Engineer: The surface to be covered is a patch of strands and adjoining loops on a cold shock domain-containing protein from a Chloroflexota bacterium.

The target sequence is: MAQGTISKLTDRGFGFIKQEDGTELFFHRSQVDGDAFDSLTQGQSVTYEKGMGQRSGKEEAQKVSPS

The starting nanobody is: QVQLVESGGGLVQAGDSLRLSCAASGRTSDYYDNAWFRQAPGKEREFVAAIEFYDGSTYYADSVRGRFTISKDNAKNTVNLRMNSLKSEDTAIYYCAAGYGGSVDSLRKPDYYDYWGQGTQVTVSS

Modelled complex:
Amino acid sequence: MAQGTISKLTDRGFGFIKQEDGTELFFHRSQVDGDAFDSLTQGQSVTYEKGMGQRSGKEEAQKVSPS
Amino acid sequence: QVQLVESGGGLVQAGDSLRLSCAASGRTSDYYDNAWFRQAPGKEREFVAAIEFYDGSTYYADSVRGRFTISKDNAKNTVNLRMNSLKSEDTAIYYCAAGYGGSVDSLRKPDYYDYWGQGTQVTVSS
Repeated sequence: MAQGTISKLTDRGFGFIKQEDGTELFFHRSQVDGDAFDSLTQGQSVTYEKGMGQRSGKEEAQKVSPS
Repeated sequence: QVQLVESGGGLVQAGDSLRLSCAASGRTSDYYDNAWFRQAPGKEREFVAAIEFYDGSTYYADSVRGRFTISKDNAKNTVNLRMNSLKSEDTAIYYCAAGYGGSVDSLRKPDYYDYWGQGTQVTVSS
């Protein structure tokens, strides 16, 4: 379980988390528990896991939850 | 920050093909939607083509559909525009652009894009 902050949210159903090392990590709304994607805000603290995205073939954030 | 540099422009004859390339540098460039715009003298900058980062969907202005192809090479951090069946009306400065997120409808709008190249001239003669 890693911690980060929301750096960007889009109306296309995805966002980015600023990780502790300063890099950004993509996440899709399907990786946010329940209906919480629409209630996330920029700058909000979240916990997440890193995993391989099936559609992108790249590392993405998974199991994203508000902290 | 992202920097974009276009190349591949030049003088060609109507009916010819040309391939433009846009080299991107900077952090997280893989997560940007990319587009080509063009501007002819005395006209406003107009949308040509876009490719969205997430699933690679492509979008084209009606005036170039079927003739131009946008593609992206994430390994080389380049965005390419293959232009076939060029017409004199295609003469313009072509600009590469990159933007971070947004809606599909915004992909056609210049204001969506945060980063722009300096442009490459394409001139199509008869």

Analyst: All structures and outcomes here are computed predictions, not assay results. Numbering is sequential along each chain and follows no antibody scheme. Each candidate is built from and compared with the incumbent, the best design so far.

Engineer: What comes of D30S in the binder's CDR1 loop with Y100R in CDR3?

Analyst: The starting design has no reliable pose, so neither old residue has contacts to describe. Predicted binding stays about the same. Removing an acid and adding a base leaves the placement uncertain, and the start remains the incumbent.

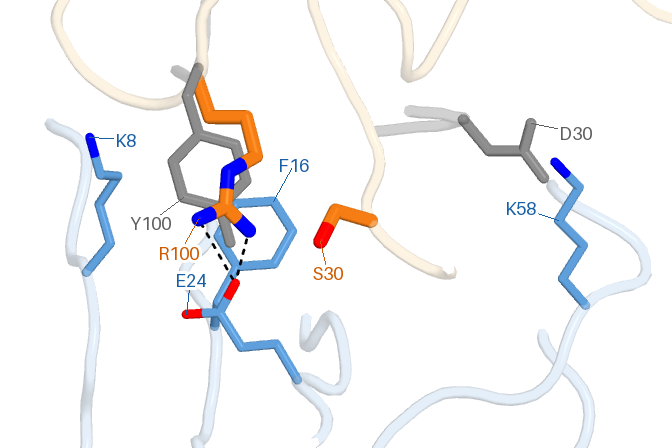
Y100R and D30S with target K8, F16, E24 and K58, showing old side chains in gray, new ones in orange and target residues in blue. The close-ups each come from a single predicted structure, whose polar contacts are dashed; the discussion ignores those that don't recur across predictions.

Engineer: How about D33Y in CDR1 with Y100V?

Analyst: This is a poorer predicted binder. An acid becomes a ring and a ring becomes a small branched group, but with neither design reliably placed, contacts cannot explain the decline.

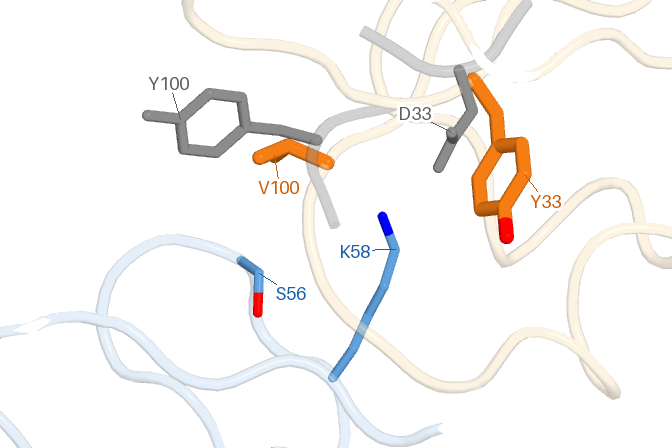
Y100V and D33Y with target S56 and K58, the old binder laid onto the new pose.

Engineer: And Y100R paired with F53G, which removes an aromatic side chain from CDR2?

Analyst: The prediction is essentially unchanged. The binder still finds no definite position, and neither substitution is kept.

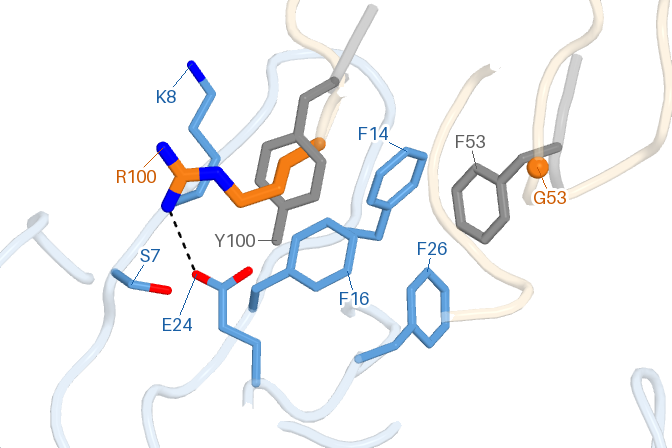
Y100R and F53G with target K8, F14, F16, E24 and F26.

Engineer: Suppose two tyrosines are replaced, through Y31L in CDR1 and Y100H.

Analyst: The candidate is about level with the incumbent, which stays. Its pose is too uncertain to show what either side chain does.

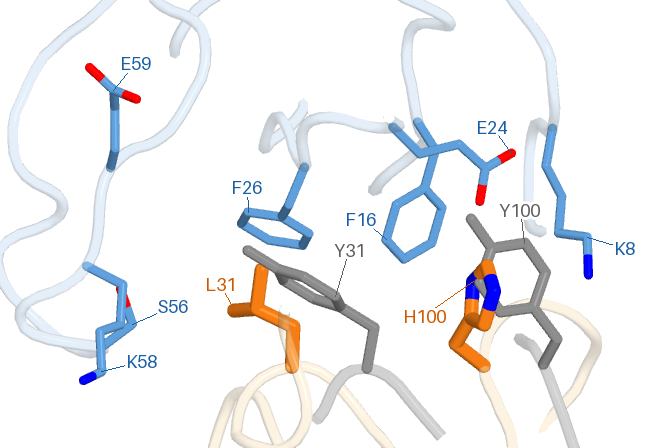
Y100H and Y31L with target K8, F16, E24, F26 and K58.

Engineer: What about shortening an acid with E52D in CDR2, alongside S103N in CDR3?

Analyst: That gives a far better predicted binder, now with a defined pose. Binder D52 forms a salt bridge with target R12, while N103 rests against target D11 and hydrogen-bonds to its backbone. Gripping adjacent residues of one target loop probably fixes the orientation, though neither substitution can be credited alone. Both enter the incumbent.

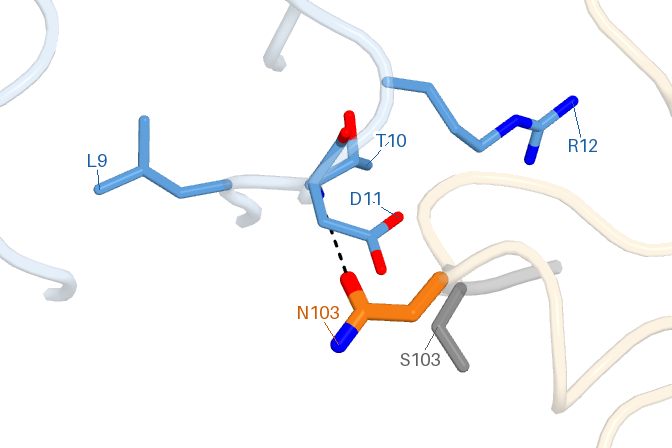
S103N with target L9, T10, D11 and R12, the old binder laid onto the new pose.

Engineer: On that background, what do D30H and Y100R do?

Analyst: Binder D30 makes a salt bridge with target K58. Y100 lies against target K8, F16 and E24, hydrogen-bonding to the last. With the substitutions, the modelled interface improves, and both are kept. H30 still touches K58 without the salt bridge. R100 retains F16 and pairs its charge with E24, and binder Y31 gains packing against target E60. The new charge pair may outweigh the nearness of positive K8, although Y100R brings no evident gain in the earlier, unplaced candidates.

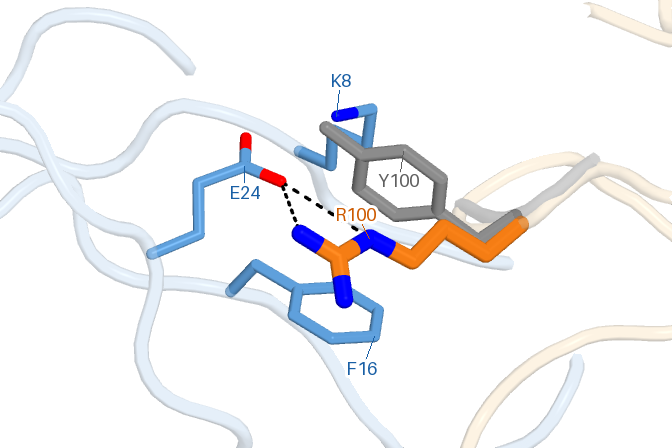
Y100R with target K8, F16 and E24.

Engineer: How does Y54P in CDR2 fare with Y112W in CDR3?

Analyst: Binder Y54 sits against target F14, F26, H28 and R55, hydrogen-bonding to H28 and, through its backbone, to R55. Y112 only grazes target R12. The candidate is a far poorer predicted binder and has no dependable pose. Proline lacks both the aromatic ring and a backbone hydrogen-bond donor, making it the likelier cause.

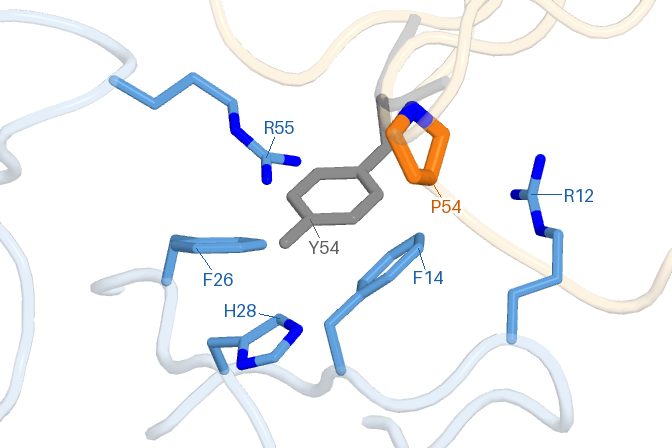
Y54P with target R12, F14, F26, H28 and R55.

Engineer: What happens with Y31G plus G101S and N103F in CDR3?

Analyst: Binder Y31 contacts target F16, F26 and K58 and hydrogen-bonds to E60. G101 skims target K8, L9, T10 and F16, and N103 holds the D11 backbone. The modelled interface deteriorates sharply, leaving no clear placement. Lost ring packing, lost hydrogen bonds and crowding in CDR3 could each contribute.

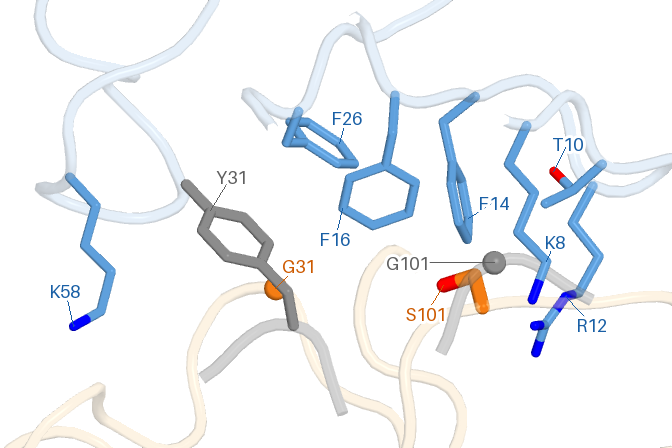
Y31G and G101S with target K8, T10, F16, F26 and K58.

Engineer: And removing one acid while adding another, with D33N and Y112E?

Analyst: Binder D33 forms a salt bridge with target R12, which Y112 merely brushes. This is a much poorer predicted binder. N33 has no lasting contact, while E112 pairs with target K8. Some packing appears elsewhere, but binder Y31 loses its hydrogen bond to target E60, and Y54 lets go of target H28. The new salt bridge apparently cannot make up for these losses.

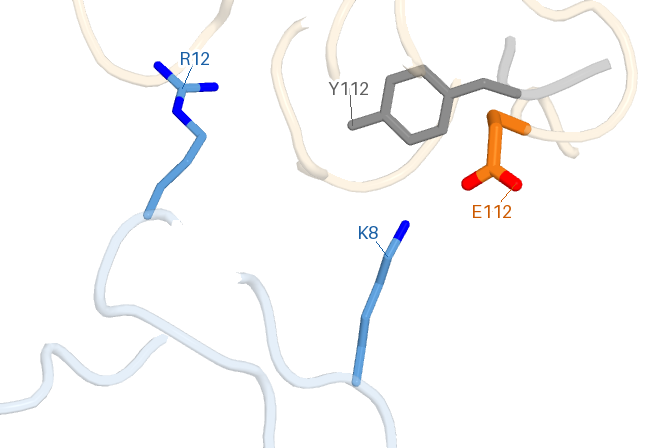
Y112E with target K8 and R12.

Engineer: What about Y54L with V104P in CDR3?

Analyst: Binder Y54 covers the target's aromatic patch at F14, F26 and H28. V104 leans on target R12 and hydrogen-bonds to D11 through its backbone. Predicted binding is far poorer, and the pose becomes uncertain. Leucine cannot reproduce the tyrosine's bond to H28, and proline may disrupt the backbone bond to D11.

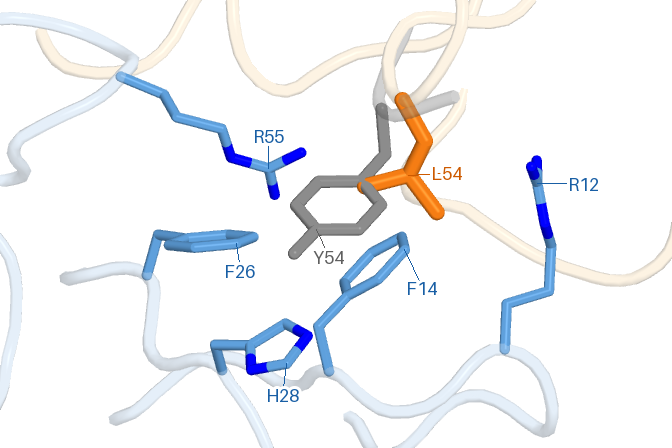
Y54L with target R12, F14, F26, H28 and R55.

Engineer: Take Y31D together with N103V.

Analyst: Binder Y31 lies across target F16 and F26 and bonds to E60, while N103 bonds to target D11. The modelled interface deteriorates greatly, with no trustworthy pose left. Aspartate plausibly suits neither the rings nor acidic E60, and valine's side chain cannot hydrogen-bond.

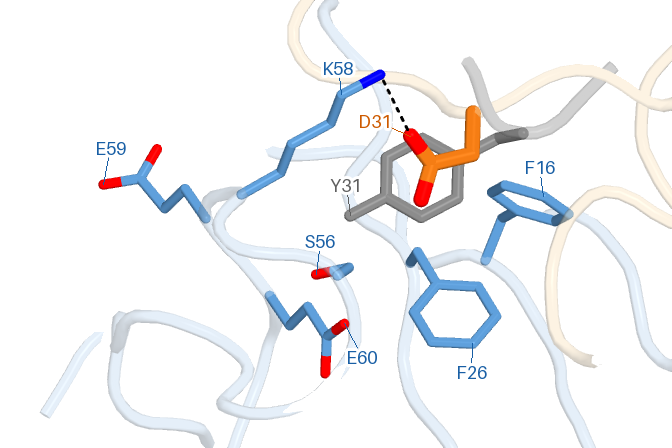
Y31D with target F16, F26, K58 and E60.

Engineer: How do D33A and V104D compare with the incumbent?

Analyst: Both old residues engage target R12, D33 by charge and V104 by packing, and the V104 backbone also bonds to target D11. The result is a far poorer predicted binder that cannot be placed reliably. Alanine gives up the salt bridge, and the new aspartate may be repelled by D11.

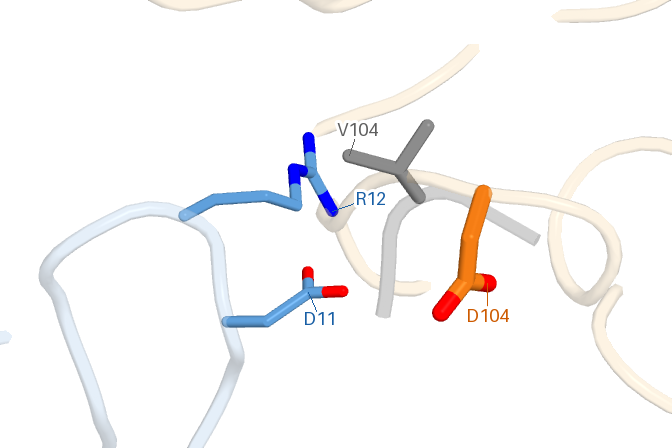
V104D with target D11 and R12, the variant laid onto the earlier design's pose.

Engineer: What of D52L with G102P in CDR3?

Analyst: These also hold target R12, D52 through a salt bridge and G102 through a backbone hydrogen bond. The modelled interface deteriorates severely and loses its defined pose. Leucine cannot pair with a charge, and proline probably restricts a turn that glycine allows.

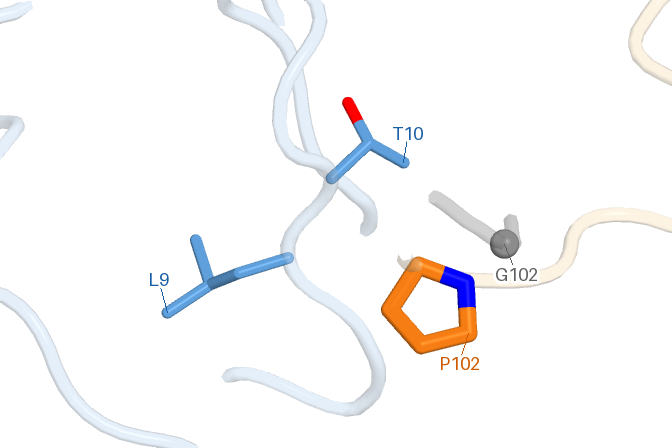
G102P with target L9 and T10.

Engineer: And Y31R with V104T?

Analyst: Binder Y31 spans target F16, F26, K58 and E60, while V104 meets target D11 and R12. This is a poorer predicted binder, though it keeps a pose. R31 touches F26 and forms a salt bridge with E60, but loses F16 and K58. T104 keeps the backbone bond and adds a hydrogen bond to D11, but leaves R12. The added polar contacts seem not to repay the lost packing.

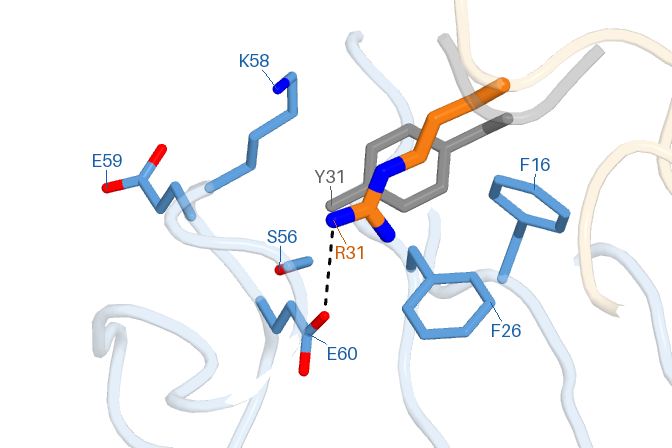
Y31R with target F16, F26, K58 and E60.

Engineer: What follows from F53L with R100K and, also in CDR3, K109R?

Analyst: Binder F53 rests on target F14 and F26. R100 touches target F16 and pairs with E24 near K8, and K109 has no consistent partner. The candidate is a better predicted binder and becomes the incumbent. K100 keeps the E24 salt bridge without the F16 contact or the close approach to K8, while L53 and R109 make no stable contact.

The pose also shifts. The backbones of binder T28 and Y31 now bond to target K58, and Y32 reaches target F26. Meanwhile H30 leaves K58, and Y31 leaves F16 and F26. Reduced repulsion and the new backbone bonds may explain the gain, but no substitution is isolated.

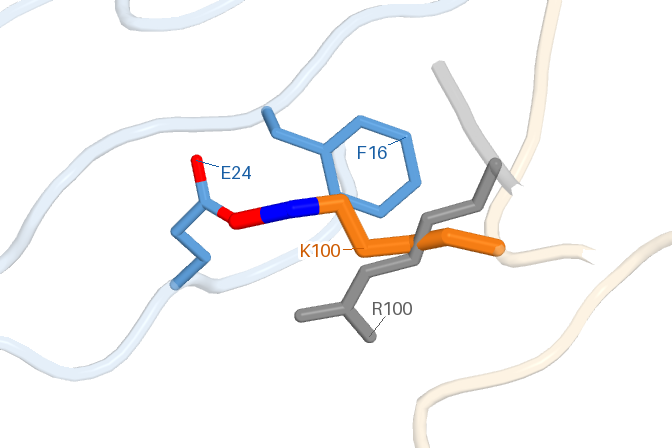
R100K with target F16 and E24.

Engineer: How about G56E in CDR2 with V104L?

Analyst: Binder G56 has no regular contact. V104 touches target D11 and R12, with its backbone bonded to D11. The modelled interface improves, so both substitutions carry forward. E56 finds no steady partner either, and L104 keeps the backbone bond and the R12 packing.

As the pose moves again, binder S29 meets target E59 with packing and hydrogen bonds, including one between backbones. Binder Y31 loses its backbone bond to target K58, and Y32 leaves F26 and K58. The new attachment to a target strand may help, but the contacts do not show how either substitution brings it about.

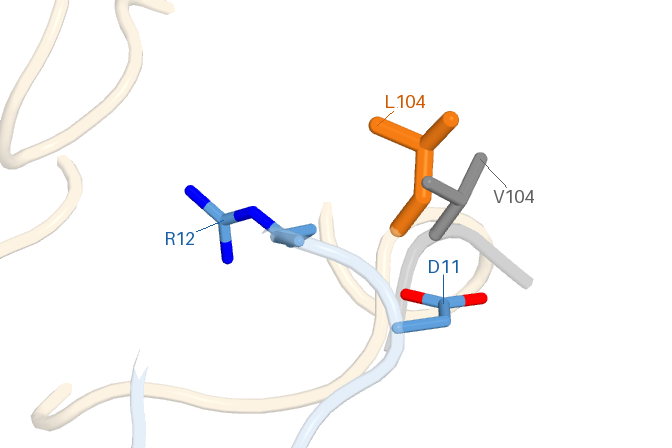
V104L with target D11 and R12.

Engineer: What do G102A and N103W do?

Analyst: The backbone of binder G102 bonds to target R12, and N103 bonds to the backbone of target D11. Predicted binding is much poorer, with no settled pose. Both replacements are larger, so they may crowd the closely fitted loops, and tryptophan also removes the asparagine's amide.

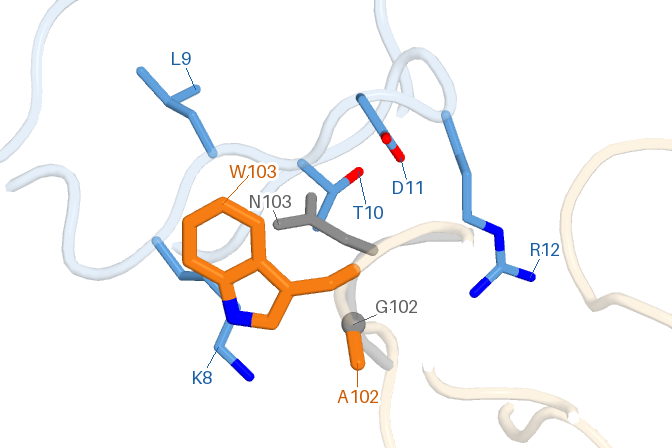
N103W and G102A with target K8 through R12, the variant laid onto the earlier design's pose.

Engineer: And Y31T with L104V?

Analyst: Binder Y31 now contacts target F26, S56 and K58 and hydrogen-bonds to S56 and E60. L104 holds target D11 and R12. This candidate is a far poorer predicted binder, and its placement is unclear. Earlier incumbents hold a pose with valine at 104, so suspicion falls mainly on threonine, which is probably too short to span the tyrosine's contacts.

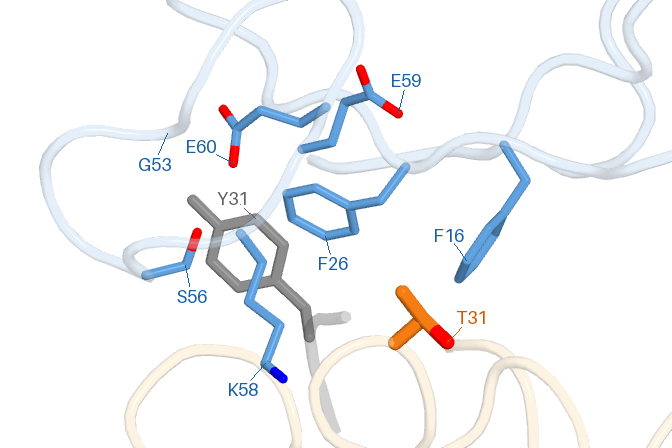
Y31T with target F26, S56, K58 and E60.

Engineer: Which design is best overall?

Analyst: The incumbent carrying D30H, E52D, F53L, G56E, Y100K, S103N, V104L and K109R is a far better predicted binder than the start, with a confidently modelled interface.

Its sequence is: QVQLVESGGGLVQAGDSLRLSCAASGRTSHYYDNAWFRQAPGKEREFVAAIDLYDESTYYADSVRGRFTISKDNAKNTVNLRMNSLKSEDTAIYYCAAGKGGNLDSLRRPDYYDYWGQGTQVTVSS

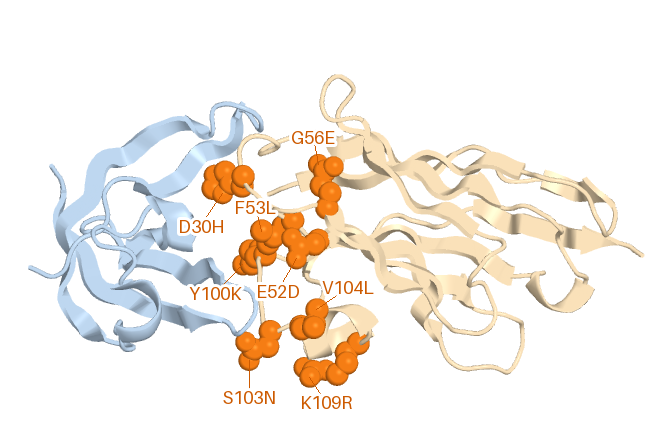
The whole final complex, with the target in pale blue, the binder in pale orange and side chains that differ from the start as orange spheres.

Engineer: What does this target want from a binder?

Analyst: The predictions favor a close grip on the target loop at D11 and R12. Aspartates at binder 33 and 52 pair with R12, and leucines at 104 and 107 lie against it. Asparagine at 103 bonds to the D11 backbone, while the backbones of binder G101, G102 and L104 bond to target K8, R12 and D11, respectively.

On the target's strands, they favor aromatic or hydrophobic cover. Binder Y31 touches target F26 while bonding to S56 and E60, Y54 covers F26 and H28, and L53 contacts F14 and F26 in the final pose. Binder T28 and S29 add hydrogen bonds to target K58 and E59.

Because the substitutions come in groups, the cautions are inferences. The predictions argue against removing the acids at binder 33 and 52, replacing the tyrosines at 31 and 54, enlarging the glycines at 101 and 102, making 103 hydrophobic, or putting proline or an acid at 104.